# Varying an antibody against an enamine/imine deaminase

The target is an enamine/imine deaminase from Pseudomonadota bacteria.

Target sequence: MQSIQSNLAPSAIGTYSQAIRCGNTVYLSGQIPLDPETMQLCSDEIRMQINQVFDNLAAVCEAAGGSLANLVKLTVYLTDLNHFPLVNEAMARYFAEPYPARAAIGVSALPRGAQVEIEGIMVLPANE

The site spans helices bearing Arg47, Met48, Asp55, Glu62, Arg93 and Tyr94, and loops bearing Asp35, Glu37 and Glu45. The binder is an antibody Fv. HC and LC mark its heavy and light chain residues, numbered sequentially along each chain; unmarked residues are the target's.

Starting design: VH: QVQLQESGPGLVKPSQTLSLTCSFSGFSLSTEAVYVGWIRQPSGKGLEWLAYINQVDYKEYNPSLKSRLTISKDTSKNQVSLKITSVTAADTAVYFCARERFSRLNYWGQGTLVTVSS VL: DIQMTQSTSSLSASVGDRVTITCRASQRISKLLAWYQQKPGKAVKLLIYYASTLKSGVPSRFSGSGSGTDYTLTISSLQQEDFATYFCQQVFSEHWTFGQGTKLEIK

Co-folded model of the target and the binder:
């Protein structure tokens, strides 16, 4: 079991890792839209929050030795499910086909007043 | 270290196509979620954004110039190219490439001067 | 598109002065604004992003502020190396736009 860390994503500030690799599978912690340099929300605007979350996930994927293209599953948490079409818009800019498997779930609140959080699972090629 | 370097023809005749190349190092436009964009500056004037491209080939163009612009990438060579068709004297400028990540342009090239003249 | 206006194109000042440069957006941009420094023959440098956050390694005499449509860059005690042209940029929309620039010159 190997912890993964990137200085280009928000630092882990509690009892968790940014990601954990077991074999060829990488389990990513949920990302909220923190700016990795300030550790504050990047904006109160939902589109900017979604972009920051994907930027943070990309940084962790890169540190794991892959990219967003290696994500096979995402779970999207939104405080307002009416924002789900905006997640689709962003994913068209961050992913090429085939897209990862995905769930979207409405929640009452997210840490630090975030409007979006996304976690994921990566699978890396076996002969690295 | 992240570095970007522009190259171009220096001199182009009116009505021809201007081709520019941004060669970069210290990051990969195949695996990293970043944008590489082109910005130009006519002598004594401000900065004008032209286009950008990212790792999944998502592109945006300045709307006032879109019909004349084509941006592309060659990730195996760590290069981004810009073509501007039907150039005129108004296209004379210093051309910069820059990398955007996290909603800011962290790294810029030194710029390359292109003059459009008969 | 979002227009960015720097109403002052040139500003004269002396070493030690406090200098303020302004930038106005044609609509609210939620503090998604960056400031850049340009010197002849040098690569453009990022100074400030998210309106008020200093990029790592930028001297603390630089500060940024603003919200909504009105933003400012302040240099609290001008140094010789600060004579340059300063640009604001919005990153709220997918179409990047810059202010016209403010050239800071020795008085």
């Amino acid at each position: 079991m190997q912890s993964i860390q990137s200085n280009l994503a928000p630092s882990a500030i509690g009892t968790y890792s940014q990601a954990i690799r077991c074999g060829n599978t990488v389990y990513l912690s949920g990302q909220i839209p923190l700016d990795p340099e300030t550790m504050q929300l990047c904006s109160d605007e939902i589109r900017m929050q979604i972009n920051q979350v994907f930027d943070n996930l990309a940084a962790v994927c890169e540190a794991a030795g892959g990219s967003l293209a290696n994500l096979v599953k995402l779970t999207v948490y939104l405080t307002d499910l009416n924002h789900f079409p905006l997640v689709n818009e962003a994913m068209a800019r961050y992913f090429a086909e085939p897209y990862p498997a995905r769930a979207a779930i409405g929640v009452s609140a997210l840490p630090r007043g975030a409007q979006v959080e996304i976690e994921g699972i990566m699978v890396l090629p076996a002969n690295e | 270290q992240v570095q970007l370097q522009e190259s171009g023809p220096g001199l182009v005749k009116p009505s021809q196509t201007l081709s520019l190349t941004c060669s970069f190092s210290g990051f990969s436009l195949s695996t990293e979620a970043v944008y590489v964009g082109w910005i130009r500056q006519p002598s004594g004037k401000g900065l004008e954004w032209l286009a950008y491209i990212n790792q999944v080939d998502y592109k945006e163009y300045n709307p006032s110039l879109k019909s004349r612009l084509t941006i592309s990438k060659d990730t195996s060579k760590n290069q981004v190219s810009l073509k501007i068709t039907s150039v005129t004297a108004a296209d004379t400028a210093v051309y910069f490439c820059a990398r955007e990540r996290f909603s800011r342009l962290n790294y810029w090239g030194q710029g390359t001067l292109v003059t459009v003249s008969s | 598109d979002i227009q960015m206006t720097q109403s002052t194109s040139s500003l004269s000042a002396s070493v030690g002065d406090r200098v303020t440069i302004t930038c106005r957006a044609s609509q609210r941009i939620s503090k998604l604004l960056a400031w850049y420094q340009q010197k002849p023959g040098k690569a453009v440098k990022l100074l400030i992003y998210y309106a008020s956050t200093l990029k790592s390694g930028v001297p603390s005499r630089f500060s940024g502020s603003g919200s909504g449509t009105d933003y400012t860059l302040t240099i609290s005690s001008l140094q010789q190396e600060d004579f340059a042209t300063y640009f604001c940029q919005q990153v709220f929309s997918e179409h990047w736009t810059f202010g016209q620039g403010t050239k800071l010159e020795i008085k």

Structures and binding outcomes alike are computed, not measured. Each round alters the parent, the best design so far.

## Round 1: HC Arg101 to Ile, HC Phe102 to Trp

Q: In CDR-H3, HC Arg101 forms a salt bridge with Glu62, and HC Phe102 rests against Pro36 and Asp55. Will the modelled target be bound less tightly with isoleucine and tryptophan there?

A: Yes, far less tightly in the prediction, which finds no reliable binding arrangement. Lost charge pairing or added bulk could be responsible.

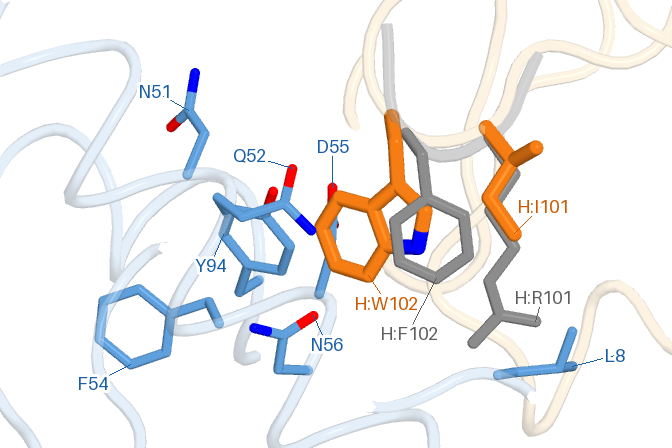
HC Arg101 to Ile and HC Phe102 to Trp, overlaid on the parent's pose, with old side chains gray, new ones orange and target residues, including Gln52 and Asp55, blue. In every panel, a dashed line is a polar contact in that particular model; the text counts only contacts that most of the models share.

## Round 2: HC Phe102 to Leu

Q: True or false: changing only HC Phe102, beside Pro36 and Asp55, to leucine strengthens predicted binding.

A: False; predicted binding gets far weaker, and the antibody's placement is uncertain. Leucine perhaps loses the ring's packing and offers nothing in return.

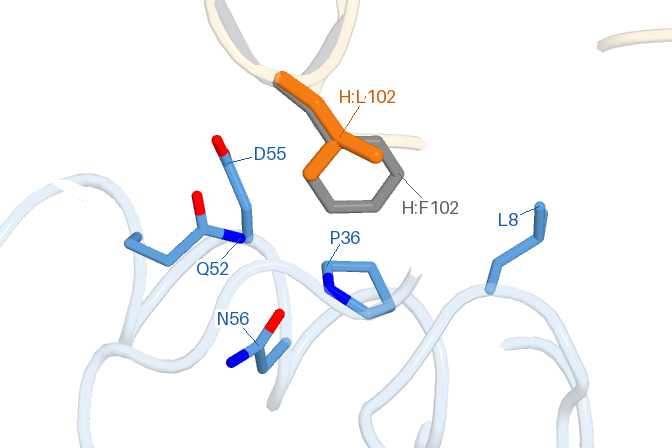
HC Phe102 to Leu, overlaid on the parent's pose near Pro36 and Asp55.

## Round 3: HC Tyr58 to Asp

Q: HC Tyr58, in CDR-H2, lies against Arg93. Should an aspartate variant bind less or more avidly than the parent?

A: Far less avidly, by prediction, with no dependable pose. The tyrosine's broad contact with arginine may matter more than an opposite charge on a short side chain.

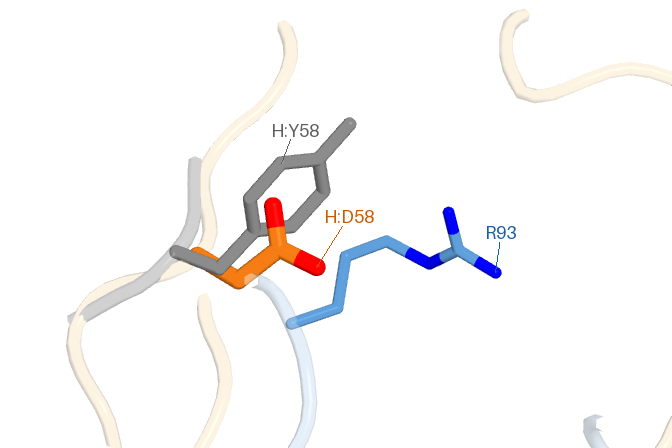
HC Tyr58 to Asp, overlaid on the parent's pose near Arg93.

## Round 4: HC Glu32 to Lys

Q: HC Glu32, in CDR-H1, touches the similarly charged Glu62. Would lysine strengthen the modelled grip?

A: No, the modelled grip weakens greatly, and the pose is unresolved. The contacts do not explain this, since charge alone would favor lysine.

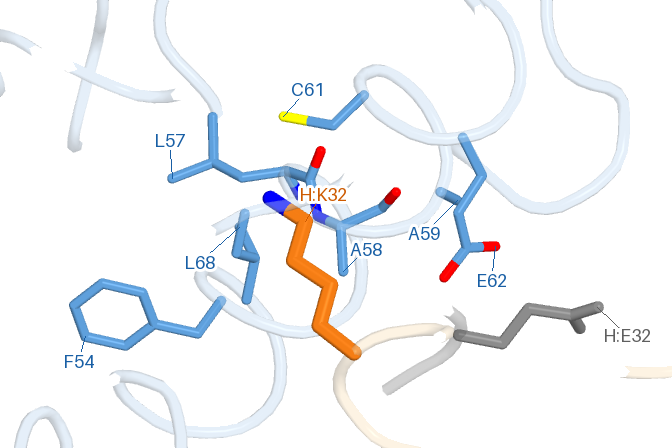
HC Glu32 to Lys, overlaid on the parent's pose near Ala58 and Glu62.

## Round 5: HC Arg104 to Lys, LC Phe92 to Trp

Q: HC Arg104, in CDR-H3, forms salt bridges with Asp35 and Glu37; LC Phe92, in CDR-L3, contacts Glu45. True or false: lysine and tryptophan, respectively, would cost some predicted binding.

A: False; the design gains predicted binding and becomes the parent. HC Lys104 only grazes Glu37, but LC Trp92 contacts Glu45 and Arg47 and makes a backbone hydrogen bond with the latter. These contacts may outweigh the lost bridges, though neither change is tested alone.

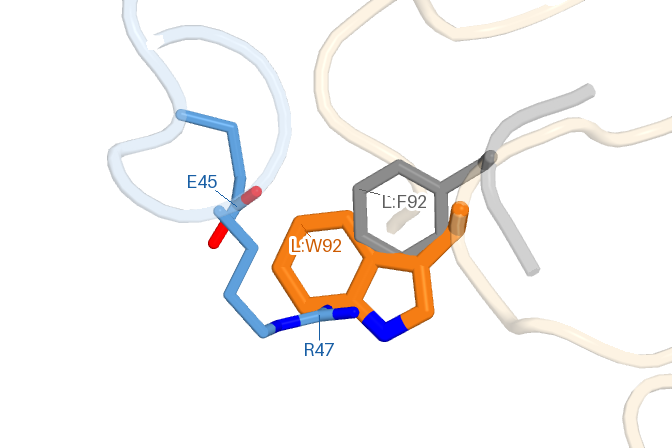
LC Phe92 to Trp, with Glu45 and Arg47.

## Round 6: HC Phe102 to Leu

Q: In this parent, HC Phe102 touches Pro36, Gln52 and Asp55. Will leucine leave the modelled target less tightly bound?

A: Yes, far less tightly, again without a trustworthy predicted pose. The same result in two parents suggests that this branched, nonpolar side chain suits the spot poorly.

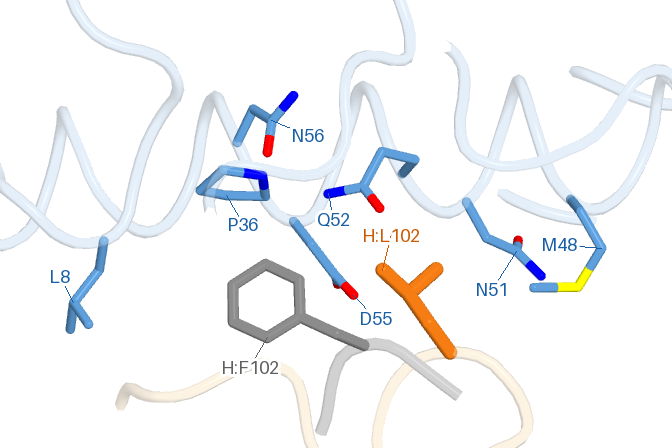
HC Phe102 to Leu, with Pro36, Gln52 and Asp55.

## Round 7: HC Phe102 to Ser

Q: True or false: changing HC Phe102 to serine, removing the ring beside Pro36, Gln52 and Asp55, strengthens predicted binding.

A: True, predicted binding improves, and the change is carried forward. HC Ser102 hydrogen-bonds to Asp55. A small hydroxyl group probably suits that carboxylate better than a nonpolar surface does.

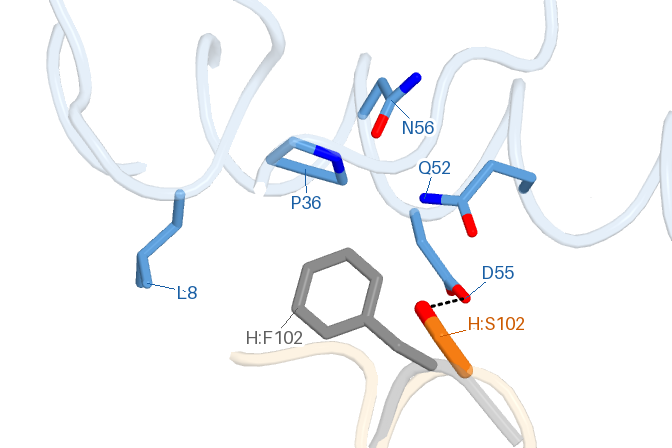
HC Phe102 to Ser, with Pro36, Gln52 and Asp55.

## Round 8: HC Arg101 to Gly, HC Ser102 to Val

Q: Here HC Arg101 only brushes Leu8, while HC Ser102 bonds to Asp55. With glycine and valine, is the variant expected to bind less or more avidly?

A: Far less avidly, and the predicted pose is unreliable. Valine cannot replace the hydroxyl's hydrogen bond, and glycine may loosen the loop; either could contribute.

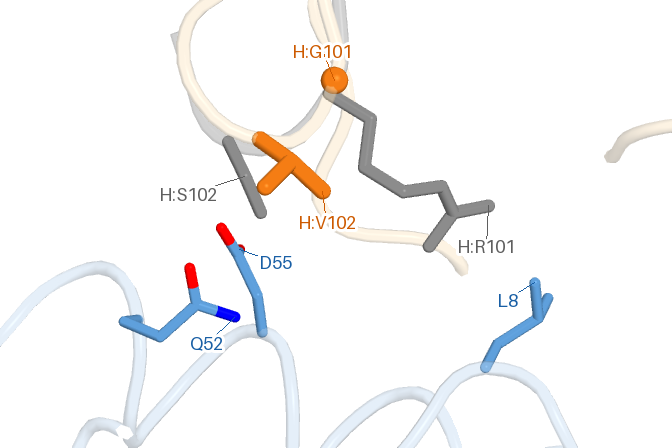
HC Arg101 to Gly and HC Ser102 to Val, overlaid on the parent's pose near Leu8 and Asp55.

## Round 9: HC Tyr58 to Lys, LC Leu32 to Ile

Q: HC Tyr58 meets Arg93, and LC Leu32, in CDR-L1, meets Glu45 and Met48. Would lysine and isoleucine, respectively, strengthen the computed grip?

A: No, the computed grip weakens. HC Lys58 scarcely reaches Arg93, LC Ile32 keeps only Met48, and LC Glu94 loses its salt bridge to Arg93. New contacts elsewhere, including hydrogen bonds to Glu62 and Gln52, do not compensate. A poorer hold on Arg93 is one plausible cause.

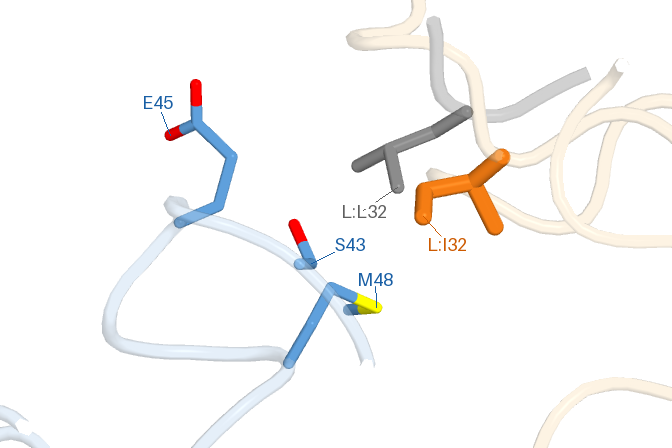
LC Leu32 to Ile, with Ser43, Glu45 and Met48.

## Round 10: HC Tyr58 to Phe, HC Ser103 to Arg

Q: HC Tyr58 leans on Arg93, and HC Ser103, in CDR-H3, grazes Met48. True or false: phenylalanine and arginine, respectively, would cost predicted binding.

A: True, much predicted binding is lost, and no convincing pose emerges. Arginine may crowd Met48, or the tyrosine hydroxyl may matter; the pair cannot distinguish these.

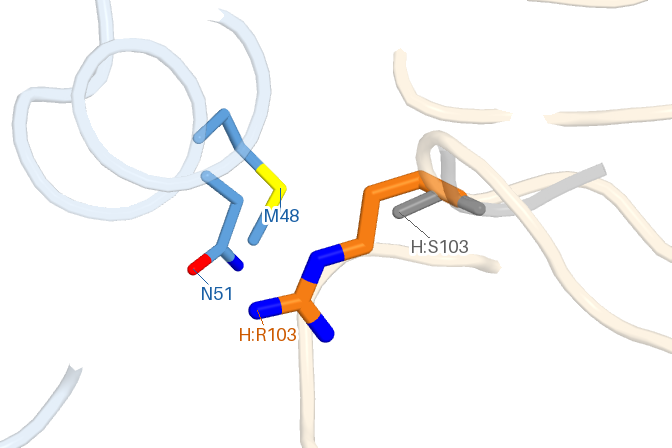
HC Ser103 to Arg, with Met48 and Asn51.

## Round 11: HC Tyr58 to Arg, LC Leu32 to Lys

Q: HC Tyr58 contacts Arg93, and LC Leu32 contacts Glu45 and Met48. Will arginine and lysine there leave the modelled target less tightly bound?

A: Yes, far less tightly, with an uncertain predicted complex. Positive charge may be unwelcome beside Arg93, against nonpolar Met48, or both.

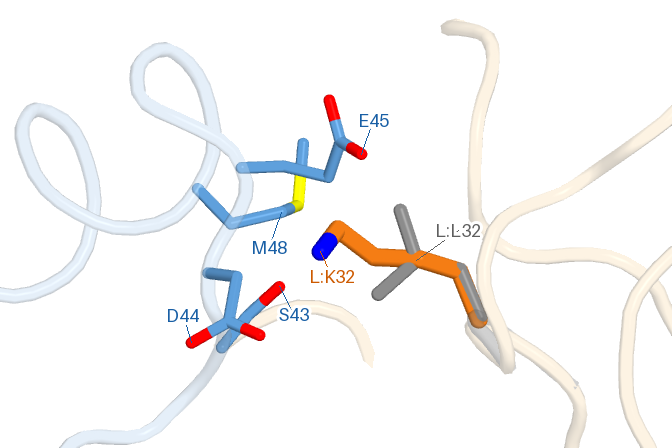
LC Leu32 to Lys, overlaid on the parent's pose near Glu45 and Met48.

## Round 12: HC Asn54 to Gln, LC Leu32 to Glu

Q: HC Asn54, in CDR-H2, hydrogen-bonds to the Arg93 backbone; LC Leu32 touches Glu45 and Met48. True or false: glutamine and glutamate, respectively, strengthen predicted binding.

A: False; predicted binding gets far weaker. Yet HC Gln54 keeps the bond, and LC Glu32 touches Met48 and hydrogen-bonds to Ser43. The contacts leave the loss unexplained, though repulsion from the acidic loop is possible.

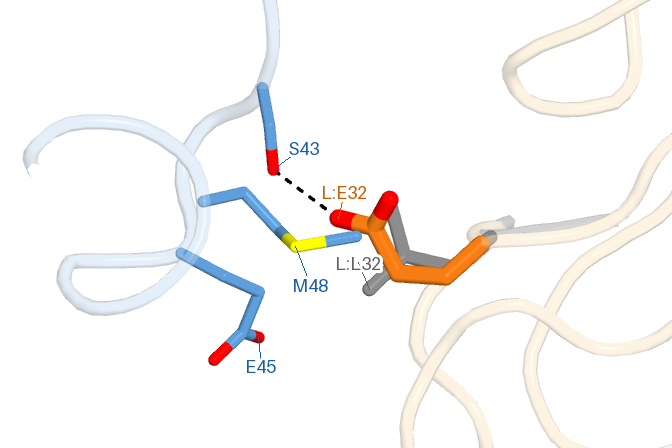
LC Leu32 to Glu, with Ser43, Glu45 and Met48.

## Round 13: LC Val91 to Tyr

Q: LC Val91, in CDR-L3, makes only glancing contact with Met48. Is a tyrosine variant expected to bind less or more avidly?

A: More avidly, by prediction, so it becomes the parent. LC Tyr91 still hardly touches Met48. Elsewhere, HC Ala33 gains a backbone hydrogen bond to Glu62, HC Ser102 settles against Asp55, and HC Lys104 forms a salt bridge with Glu37, while LC Tyr50 leaves Cys42 and LC Trp92 leaves Glu45. The benefit therefore seems indirect, perhaps through loop positioning.

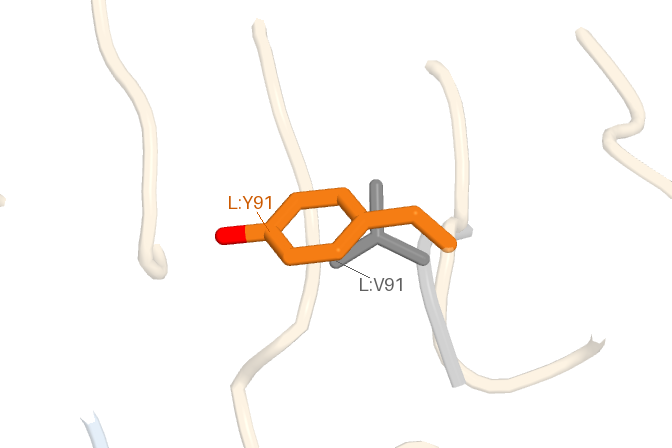
LC Val91 to Tyr, with no target residue near enough to draw.

## Round 14: HC Arg101 to Tyr

Q: In this parent, HC Arg101 forms a salt bridge with Glu62. Would tyrosine strengthen the predicted grip?

A: No, the predicted grip weakens sharply, and no credible pose remains. The likely reason is that neutral tyrosine cannot supply the charge pairing.

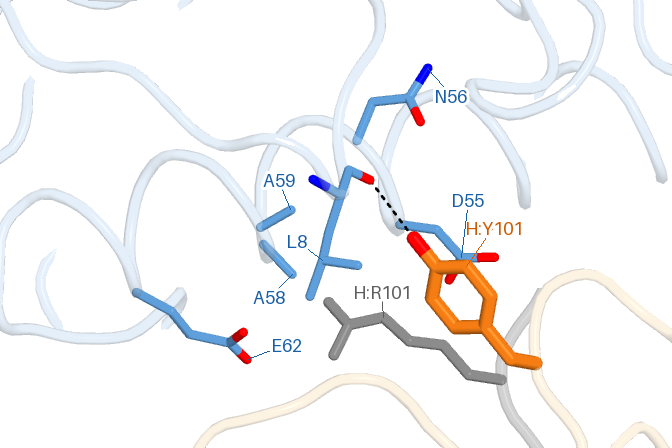
HC Arg101 to Tyr, with Leu8, Asp55 and Glu62.

## The highest-ranked design

The round 13 design ranks best, with predicted binding far better than the start's and a confidently modelled interface. It carries HC Phe102 to Ser, HC Arg104 to Lys, LC Val91 to Tyr and LC Phe92 to Trp.

Final design: VH: QVQLQESGPGLVKPSQTLSLTCSFSGFSLSTEAVYVGWIRQPSGKGLEWLAYINQVDYKEYNPSLKSRLTISKDTSKNQVSLKITSVTAADTAVYFCARERSSKLNYWGQGTLVTVSS VL: DIQMTQSTSSLSASVGDRVTITCRASQRISKLLAWYQQKPGKAVKLLIYYASTLKSGVPSRFSGSGSGTDYTLTISSLQQEDFATYFCQQYWSEHWTFGQGTKLEIK

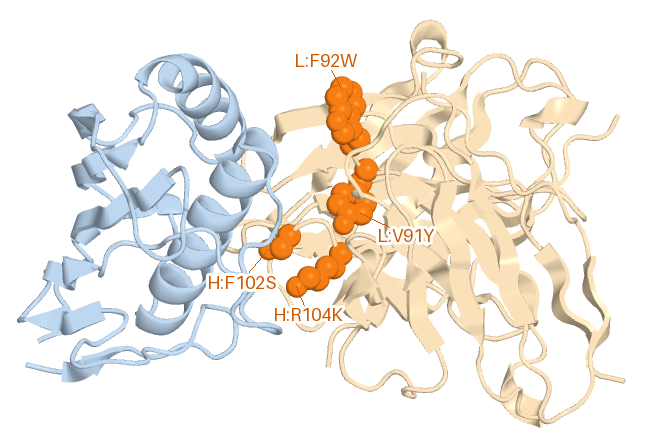
The final complex, target pale blue and binder pale orange, with side chains that differ from the start as orange spheres.

## What this target wants

The predictions favor positive and polar partners for the target's acidic residues: HC Arg101 for Glu62, a small hydroxyl at HC 102 for Asp55, and HC Lys104 for Asp35 and Glu37, supported by LC Tyr49 and LC Lys55. Around Arg93, they favor keeping HC Tyr58, alongside the hydrogen bond from HC Asn54 and nonpolar packing from HC Val56. On the light chain, they favor LC Leu32 against Met48, LC Tyr91 as apparently indirect support, and LC Trp92 by Arg47, the last tested only together with HC Lys104.

They disfavor leucine at HC 102, aspartate at HC 58, tyrosine at HC 101 and lysine at HC 32, so opposite charge alone is a poor guide. Charged residues at LC 32, positive ones at HC 58 and arginine at HC 103 also look risky, although that evidence comes only from paired changes.